# Reading a Protein Interface: A Helical Minibinder on UPF0102 Protein C4562_06755

The target is UPF0102 protein C4562_06755 from an Actinomycetota bacterium, and the binder is an 80-residue helical minibinder.

Target sequence: MINKELGKQGEAMACLLLKRQGFSILCRNYANRIGEIDVIAKKGNTLVFCEVKTRNNTNYGQPFEAVSSHKQKTINRLALMFLQRHPELLDYEIRFDVVSILFNGKKHNIFHIENAF

Starting binder sequence, the first parent sequence: DLAALFRSFAREAGSPSARSLLERLAARAASAPDSFDSWRELYQFLMRNIDPSDDTSFRLFRLVQRPLREYRREYRRRRQ

Predicted complex (target, then binder):
């Protein structure tokens, strides 16, 4: 319950960050029976598949968990399926990013890791 | 040599359809000029025919991104 609320808030913040960087949001929560990609966005000739991670932790210094190899495989398969349904995007340069958001009470820190995997 | 790369993946393909696709890609790469347009056509052919449920398919999808990136950068520089 609390993790789902944090995830929804984090996704919205990731989209705002990407929009501020000049990206257009193409899709949120692109999902089917094999999994989900949190955000798909584009800017110029770059297409980004973004995983959003949230943590509510007052103890700084702990690294965010890396995206598991299973999750990476799932995101790659979904990205391939997305591109097959959107042939106009085939000329785009592909990137896989992570946006990590650490909530600390009323404050937050956002870490955008480009080419995370 | 891209044709050799596709043939190598074809030998390790997990399904007959993946092997057939990779063998067809190798043949196209062997006869194609070394240019952005040739790479773009190979990539479009791959994307139209690839089976996303095949483990070889997503690995190949990721593998080709680096050479495509290099050709895209050269293409854009030439147009300036």
């Amino acid at each position: 319950m609390i993790n789902k609320e944090l995830g929804k808030q984090g996704e919205a913040m990731a989209c705002l960050l990407l929009k501020r960087q000049g990206f257009s949001i193409l899709c949120r929560n692109y999902a089917n029976r094999i999994g989900e990609i949190d955000v798909i966005a584009k800017k110029g000739n770059t297409l980004v598949f973004c995983e959003v991670k949230t943590r509510n932790n007052t103890n700084y210094g702990q690294p965010f968990e890396a995206v598991s190899s299973h999750k990476q495989k799932t995101i790659n398969r979904l990205a391939l399926m997305f591109l097959q349904r959107h042939p106009e995007l085939l000329d785009y340069e592909i990137r896989f990013d992570v946006v990590s958001i650490l909530f600390n009470g009323k404050k937050h820190n956002i870490f955008h890791i480009e080419n995370a995997f | 040599d891209l044709a050799a790369l596709f043939r190598s993946f074809a030998r390790e393909a997990g399904s007959p359809s993946a092997r057939s696709l990779l063998e067809r890609l190798a043949a196209r790469a062997a006869s194609a000029p070394d240019s952005f347009d040739s790479w773009r056509e190979l990539y479009q052919f791959l994307m139209r025919n690839i089976d996303p449920s095949d483990d070889t398919s997503f690995r190949l999808f990721r593998l080709v991104q680096r050479p495509l990136r290099e050709y895209r950068r050269e293409y854009r520089r030439r147009r300036q």

Structures and outcomes alike are computed by a structure prediction model, not measured, and no experiment has confirmed any of them.

## The middles of helix 3 and helix 4

Trial 1. Two mutations enter the parent sequence together: M47N in helix 3 and R62W in helix 4. Will M47N plus R62W let the binder engage the target more strongly?

Result: No, much less strongly, by prediction. The parent sequence stays. Its M47 packs on the target's L80, L83 and L90, and its backbone hydrogen-bonds to Q84. R62 hydrogen-bonds to N76 and to the backbone of F117, and packs on N76 and F96. The double mutant gets no reliable placement on the target. Polar asparagine probably suits a leucine-lined site poorly, but the pair can't be separated here.

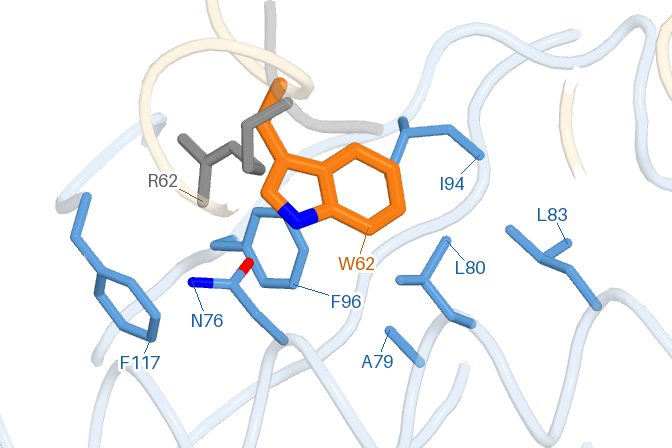
Close-up of R62W, with the old side chain in gray, the new one in orange and the target's N76, A79, L80, L83, I94, F96 and F117 in blue. These views use one predicted model apiece and draw its polar contacts as dashes; only those that persist from model to model count as bonds in the text.

Trial 2. Now F61L and R72Q, both in helix 4. Do they help or hurt?

Result: They hurt, and the predicted loss is large. The parent sequence is kept. F61 packs on the target's L80 and L83, while R72 hydrogen-bonds to the backbone of L90, D91 and Y92 and packs on Y92. With both changed, the model finds no dependable pose. Leucine is smaller than phenylalanine and glutamine lacks arginine's charge, so either change may contribute.

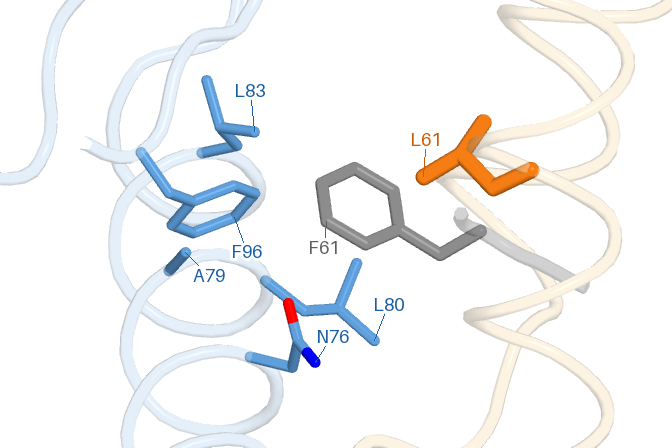
Close-up of F61L beside the target's N76, A79, L80, L83 and F96.

Trial 3. If M47A and R62L went into the binder, would the complex with the target be more or less stable?

Result: Much less stable, the model predicts, so neither mutation is carried forward. The same two parent residues are at stake: M47 among the target's leucines, R62 beside N76 and F96. Again no trustworthy pose comes back. Alanine leaves much less side chain to fill the space beside the leucines, and leucine can't hydrogen-bond as R62 does; both are plausible causes.

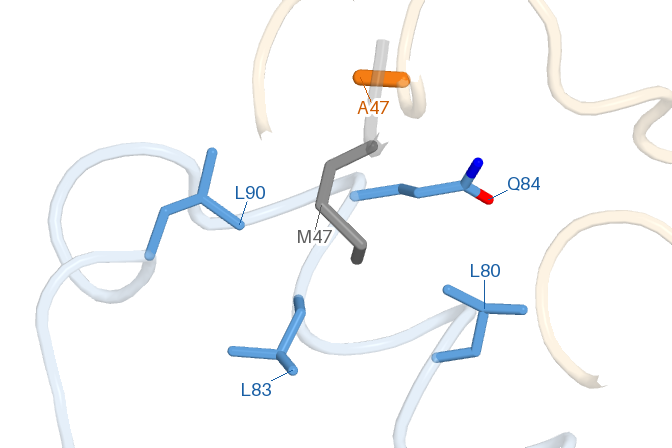
Close-up of M47A, laid onto the earlier design's pose, with the target's L80, L83, Q84 and L90.

## The loop before helix 4, and the outer contacts

Trial 4. Y43M sits in helix 3 and P52G in the loop that leads into helix 4. Will this pair let the binder engage the target more strongly?

Result: No, much less strongly, by prediction, and the parent sequence stands. Y43 packs on the target's L90. P52 packs on L80, M81 and Q84, and its backbone hydrogen-bonds to R77. The mutant has no credible docked position. Glycine has no side chain to pack and makes a loop more flexible, which may be part of the cost.

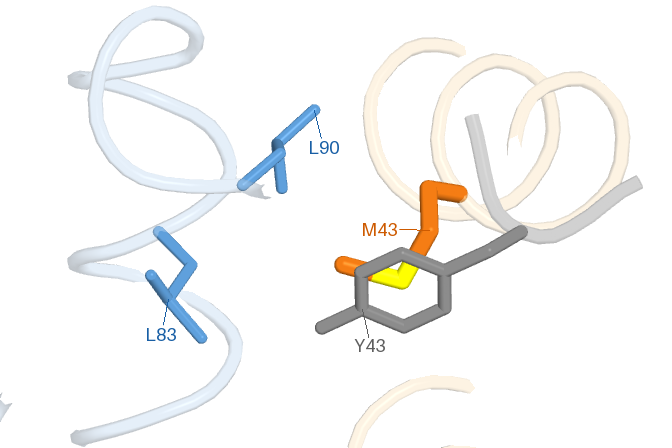
Close-up of Y43M, laid onto the earlier design's pose, with the target's L83 and L90.

Trial 5. Do R62E and R76K, both in helix 4, help or hurt?

Result: They hurt, by a plain predicted margin. The parent sequence remains. This time there is a pose to read: E62 only grazes the target's N76, having lost the hydrogen bonds to N76 and the F117 backbone and the packing on F96. K76 no longer holds the contact R76 makes with N45. Glutamate is shorter than arginine and oppositely charged, which probably explains the lost reach at 62.

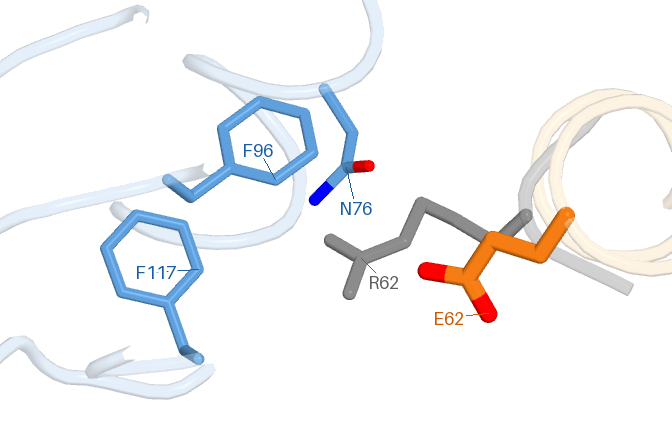
Close-up of R62E with the target's N76, F96 and F117.

Trial 6. If R40A in helix 3, with F58Y and R72Q in helix 4, went into the binder, would the complex be more or less stable?

Result: Much less stable, as predicted, and the parent sequence is unchanged. R40 forms a salt bridge with the target's D91, F58 packs on K73, and R72 holds the backbone of L90, D91 and Y92. No convincing pose survives the triple change. Two of the three mutations remove a positive charge near D91, a likely but unproven cause.

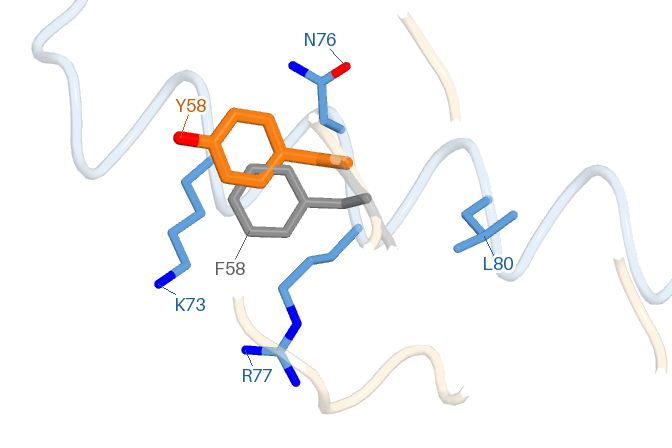
Close-up of F58Y with the target's K73, N76, R77 and L80.

Trial 7. The next set is P52E in the loop, with F58W and Q65M in helix 4. Will it let the binder engage the target more strongly?

Result: No, much less strongly, according to the prediction. The parent sequence carries on. P52 lies against the target's L80, M81 and Q84, F58 against K73, and Q65 against I94. The altered binder can't be placed with confidence. A charged glutamate is probably unwelcome beside L80 and M81, though the other two mutations may share the blame.

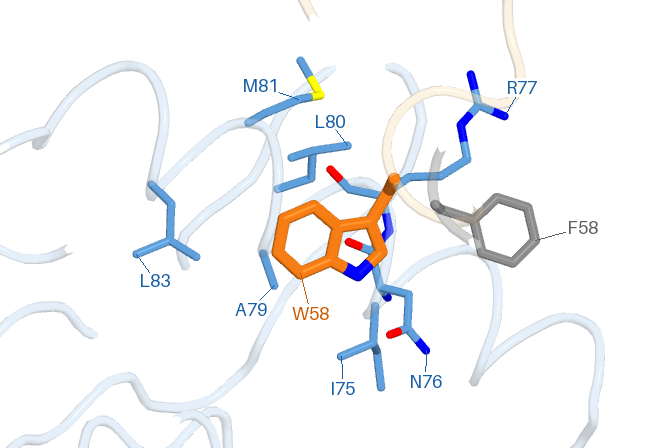
Close-up of F58W, laid onto the earlier design's pose, with the target's I75, N76, R77, A79, L80, M81 and L83.

Trial 8. Do D55Q and R62A, both in helix 4, help or hurt?

Result: They hurt badly in the model's estimate, and the parent sequence holds. D55 makes a salt bridge with the target's K73, and R62 makes its contacts with N76, F96 and F117. The mutant yields no pose worth trusting. Glutamine has no charge to pair with K73, and alanine is too small to replace arginine's contacts, so both ends of the helix segment may weaken.

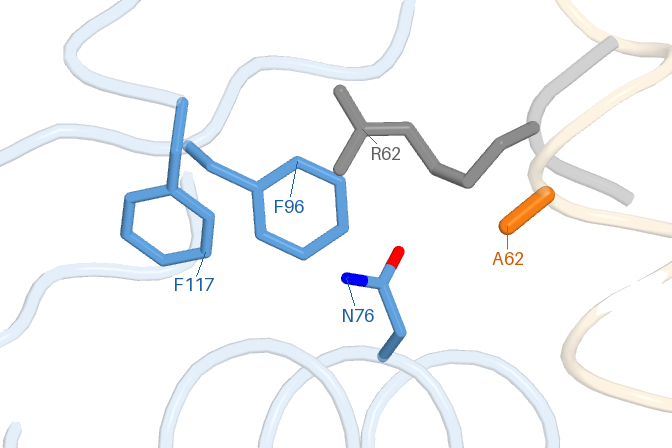
Close-up of R62A, laid onto the earlier design's pose, with the target's N76, F96 and F117.

Trial 9. If R40E in helix 3 and P52V in the loop went into the binder, would the complex be more or less stable?

Result: Much less stable, by prediction; the parent sequence is retained. R40 pairs with the target's D91, and P52 packs on L80, M81 and Q84. The model offers no firm pose for the mutant. Putting glutamate opposite D91 sets two negative charges near each other, a probable penalty. The effect of valine can't be isolated.

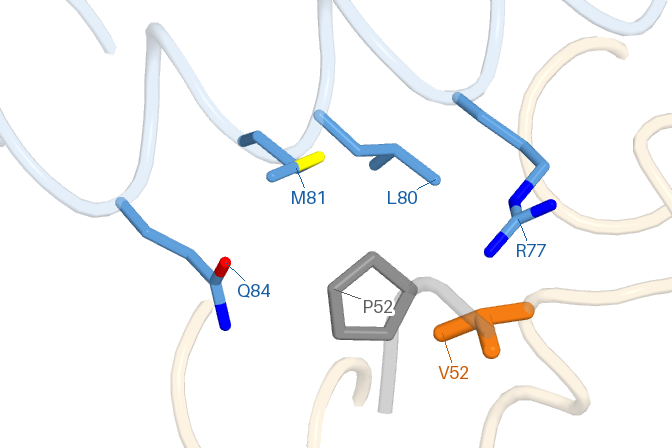
Close-up of P52V with the target's R77, L80, M81 and Q84.

Trial 10. Will P52D in the loop and R72K in helix 4 let the binder engage the target more strongly?

Result: No, much less strongly, the model expects. Both mutations are dropped. P52 meets the target's L80, M81 and Q84, while R72 hydrogen-bonds to the backbone of L90, D91 and Y92. Neither new residue has a reliable position. Lysine keeps the charge but has fewer hydrogen-bonding groups than arginine, and aspartate brings charge to a partly greasy patch; either could matter.

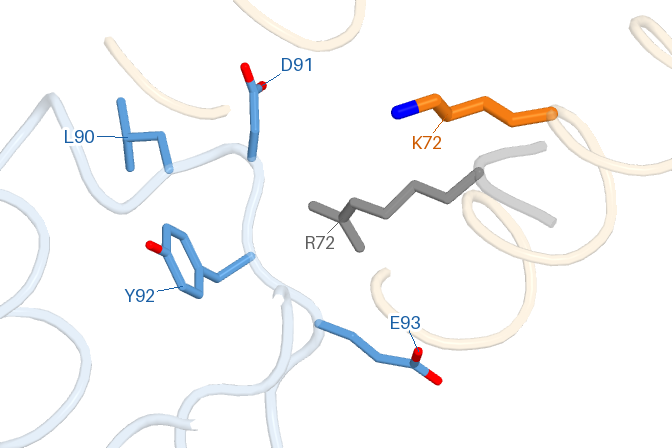
Close-up of R72K, laid onto the earlier design's pose, with the target's L90, D91, Y92 and E93.

## The first turns of helix 4

Trial 11. Do M47L in helix 3, P52F in the loop and S57F in helix 4 help or hurt?

Result: They hurt, with a large predicted loss, and the parent sequence stays in place. M47 and P52 both pack on the target's L80, which S57 only brushes. The triple mutant is left without a dependable pose. All three new residues are hydrophobic, so greasiness alone is evidently not enough. Two bulky phenylalanines may crowd the site.

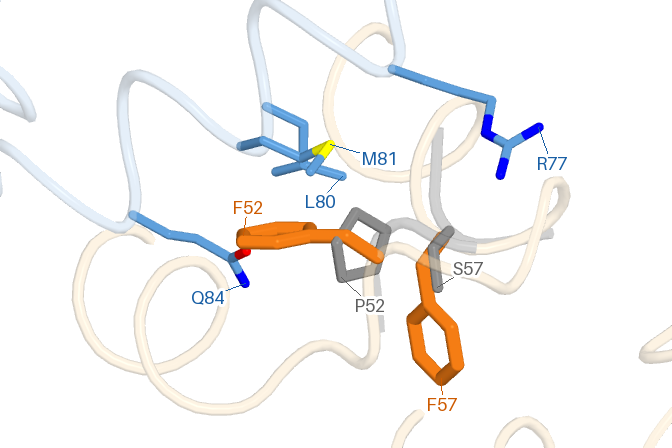
Close-up of P52F and S57F, laid onto the earlier design's pose, with the target's R77, L80, M81 and Q84.

Trial 12. If S57M, F61I and R76Q, all in helix 4, went into the binder, would the complex be more or less stable?

Result: Much less stable in prediction. The parent sequence is kept. F61 packs on the target's L80 and L83, R76 on N45, and S57 has little contact to lose. No sound pose emerges. Isoleucine lacks phenylalanine's flat aromatic ring, which may fit the leucines less well, but three changes at once leave the cause open.

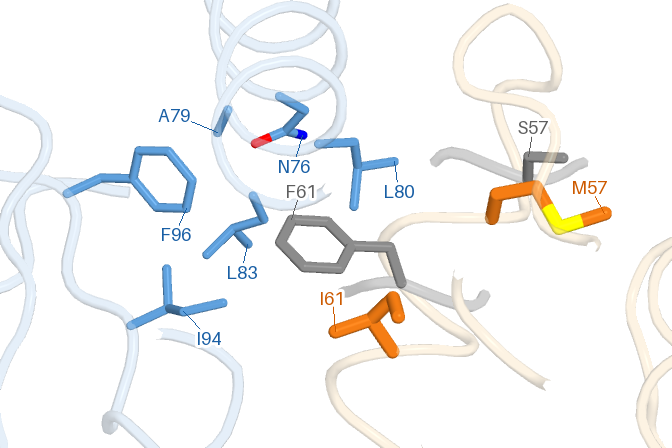
Close-up of F61I and S57M with the target's N76, A79, L80, L83, I94 and F96.

Trial 13. Will Q44F in helix 3 and F58R in helix 4 let the binder engage the target more strongly?

Result: No, much less strongly, by prediction, and the parent sequence persists. Q44 packs on the target's L90 and F58 on K73. The mutant's placement is too uncertain to read. Arginine at 58 would put positive charge near K73, a likely source of repulsion; what Q44F does by itself is unknown.

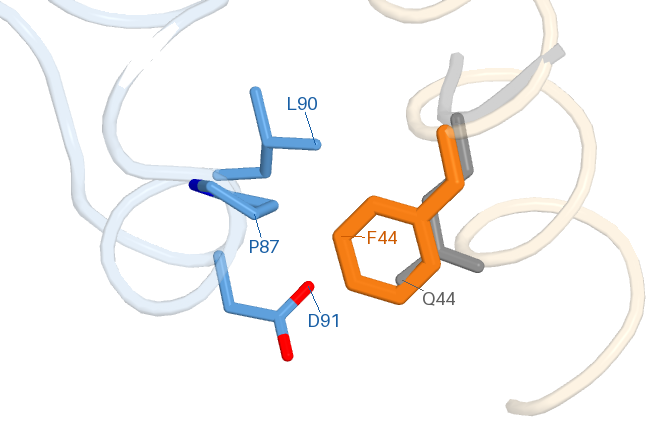
Close-up of Q44F, laid onto the earlier design's pose, with the target's P87, L90 and D91.

Trial 14. Do P52A in the loop, with T56D and R62F in helix 4, help or hurt?

Result: They hurt, by a plain predicted margin, so the parent sequence continues. A52 keeps packing on the target's M81 but loses L80, Q84 and the backbone bond to R77. F62 makes no steady contact, and D56, like T56, makes none. D55, F58 and Q65 also lose their contacts with K73, K73 and I94. Alanine's smaller side chain plausibly explains the thinner packing at 52.

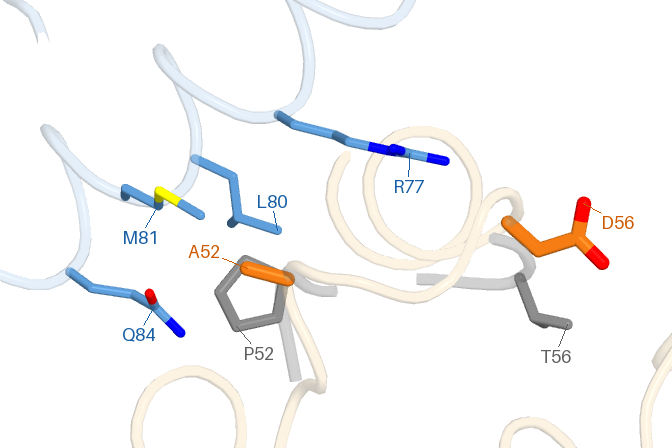
Close-up of P52A and T56D with the target's R77, L80, M81 and Q84.

## Across the helix pair

Trial 15. If Y43H in helix 3 and R72Y in helix 4 went into the binder, would the complex be more or less stable?

Result: Much less stable, the model predicts. Neither mutation is adopted. Y43 packs on the target's L90, and R72 holds the backbone of L90, D91 and Y92. The mutant has no position the model can stand behind. Tyrosine lacks arginine's positive charge, a reasonable suspect near D91, while histidine's share is unclear.

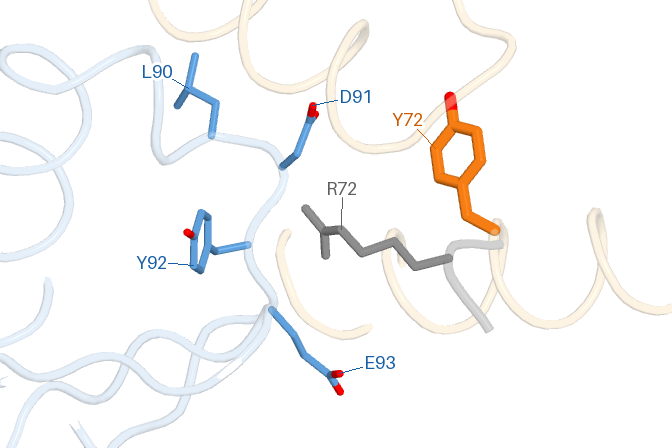
Close-up of R72Y, laid onto the earlier design's pose, with the target's L90, D91, Y92 and E93.

Trial 16. Will F58V and R62W, both in helix 4, let the binder engage the target more strongly?

Result: Yes, more strongly, by prediction. Both mutations are carried forward in a new parent sequence. W62 packs on the target's N76, A79, L83, I94 and F96 and hydrogen-bonds to the backbone of N76. V58 leaves K73 for N76 and R77. There are costs: R40 loses packing on D91, D55 its salt bridge with K73, and Q65 its contact with I94. Tryptophan's large aromatic surface probably outweighs them, with the smaller valine perhaps making room.

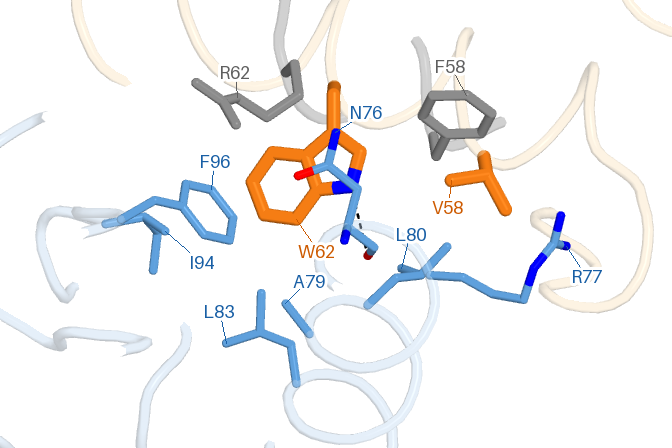
Close-up of R62W and F58V with the target's N76, R77, A79, L80, L83, I94 and F96.

Trial 17. Do S53Y in the loop, with D55E and R69S in helix 4, help or hurt?

Result: They help, and the predicted gain is large. All three join the parent sequence. S53 only skims the target's R77, whereas Y53 packs on I34 and M81. D55 pairs with R77 in this parent; E55 pairs with K73 instead. S69 gives up R69's hydrogen bond to the Y92 backbone, but R72 gains one there. The new aromatic packing is a likely contributor, though the three effects can't be divided.

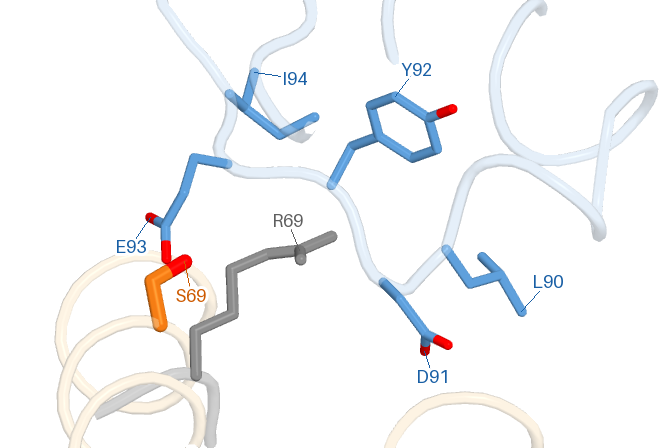
Close-up of R69S with the target's L90, D91, Y92, E93 and I94.

## Helix 3 and the loop, revisited

Trial 18. If Y43L, Q44H and M47N, all in helix 3, went into the binder, would the complex be more or less stable?

Result: Less stable, in the model's view, and the parent sequence is kept. L43 still packs on the target's L90, and H44 adds a hydrogen bond to D91. N47 keeps its backbone bond to Q84 and gains a bond to the L83 backbone, but no longer packs on L83. R72 loses its salt bridge with E93. Several contacts are gained elsewhere, so the tally doesn't settle the matter; lost hydrophobic packing at 47 is one possible reason.

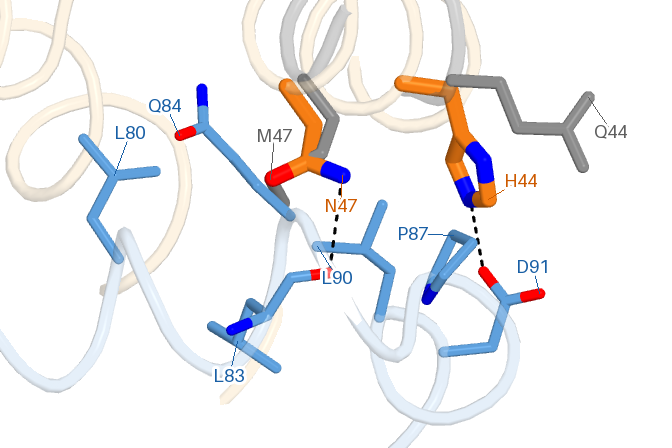
Close-up of M47N and Q44H with the target's L80, L83, Q84, P87, L90 and D91.

Trial 19. Will Y53F and D54R in the loop, with R66K in helix 4, let the binder engage the target more strongly?

Result: No, less strongly, by prediction, and all three are set aside. F53 packs on the target's I34 and M81 just as Y53 does. R54 barely reaches R77, as before, and position 66 has no steady contact either way. S69 even gains a hydrogen bond to E93. The contacts don't explain the decline.

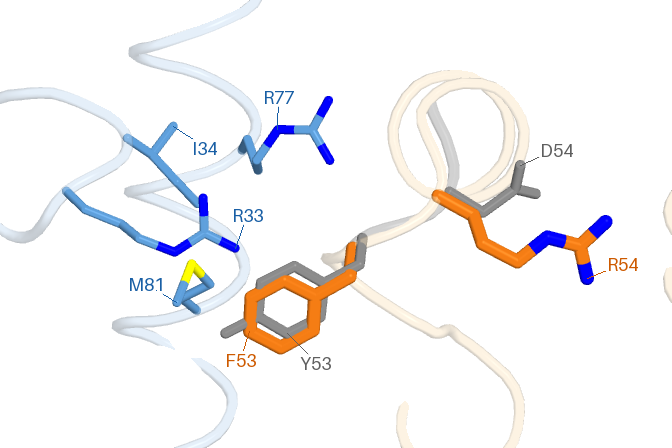
Close-up of Y53F and D54R with the target's R33, I34, R77 and M81.

The overall best is the parent sequence from trial 17, carrying S53Y, D55E, F58V, R62W and R69S. It is predicted to engage the target far more strongly than the starting binder.

Final binder sequence: DLAALFRSFAREAGSPSARSLLERLAARAASAPDSFDSWRELYQFLMRNIDPYDETSVRLFWLVQRPLSEYRREYRRRRQ

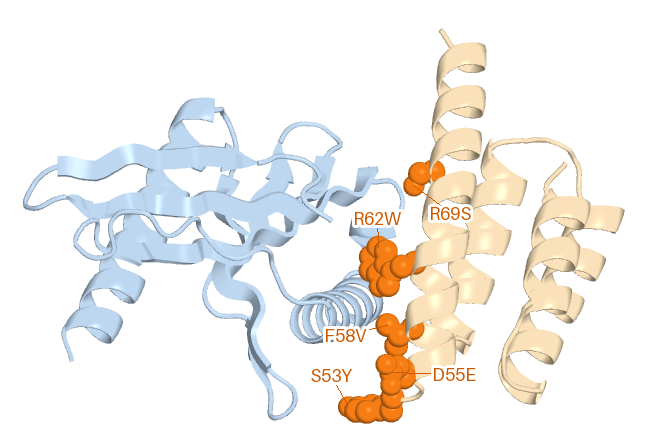
The whole final complex, with the target in pale blue, the binder in pale orange and the side chains that differ from the start shown as orange spheres.

## What this target wants from a binder

The predictions favor a hydrophobic core flanked by well-placed charges. At the center, position 62 favors tryptophan, which reaches the target's N76, A79, L80, L83, I94 and F96 in the final design. Its setting matters: R62W fails alongside M47N and succeeds alongside F58V. Leucine, alanine, glutamate and phenylalanine at 62 all appear in losing combinations, so neither greasiness nor aromaticity alone is a safe rule.

Around that center, keep M47 and F61 against the leucines. Every replacement tried at either position comes with a predicted loss, always in company. Valine at 58 belongs to a winning pair, while tyrosine, tryptophan and arginine there do not. In the loop, P52 is best left alone: glycine, alanine, valine, phenylalanine, aspartate and glutamate all accompany losses. Tyrosine at 53 is favored for its packing on I34 and M81.

At the edges, match charge to charge. Keep R40 for the target's D91, an acidic residue at 55 for K73, and R72 for the D91 and Y92 backbone and for E93. Lysine, glutamine and tyrosine at 72 all sit in losing sets. Avoid acidic residues facing D91, positive charge facing K73, and small or charged replacements where the binder meets L80 and M81. Since most mutations were tried together, treat these as the preferences the predictions support, not as separately proven rules.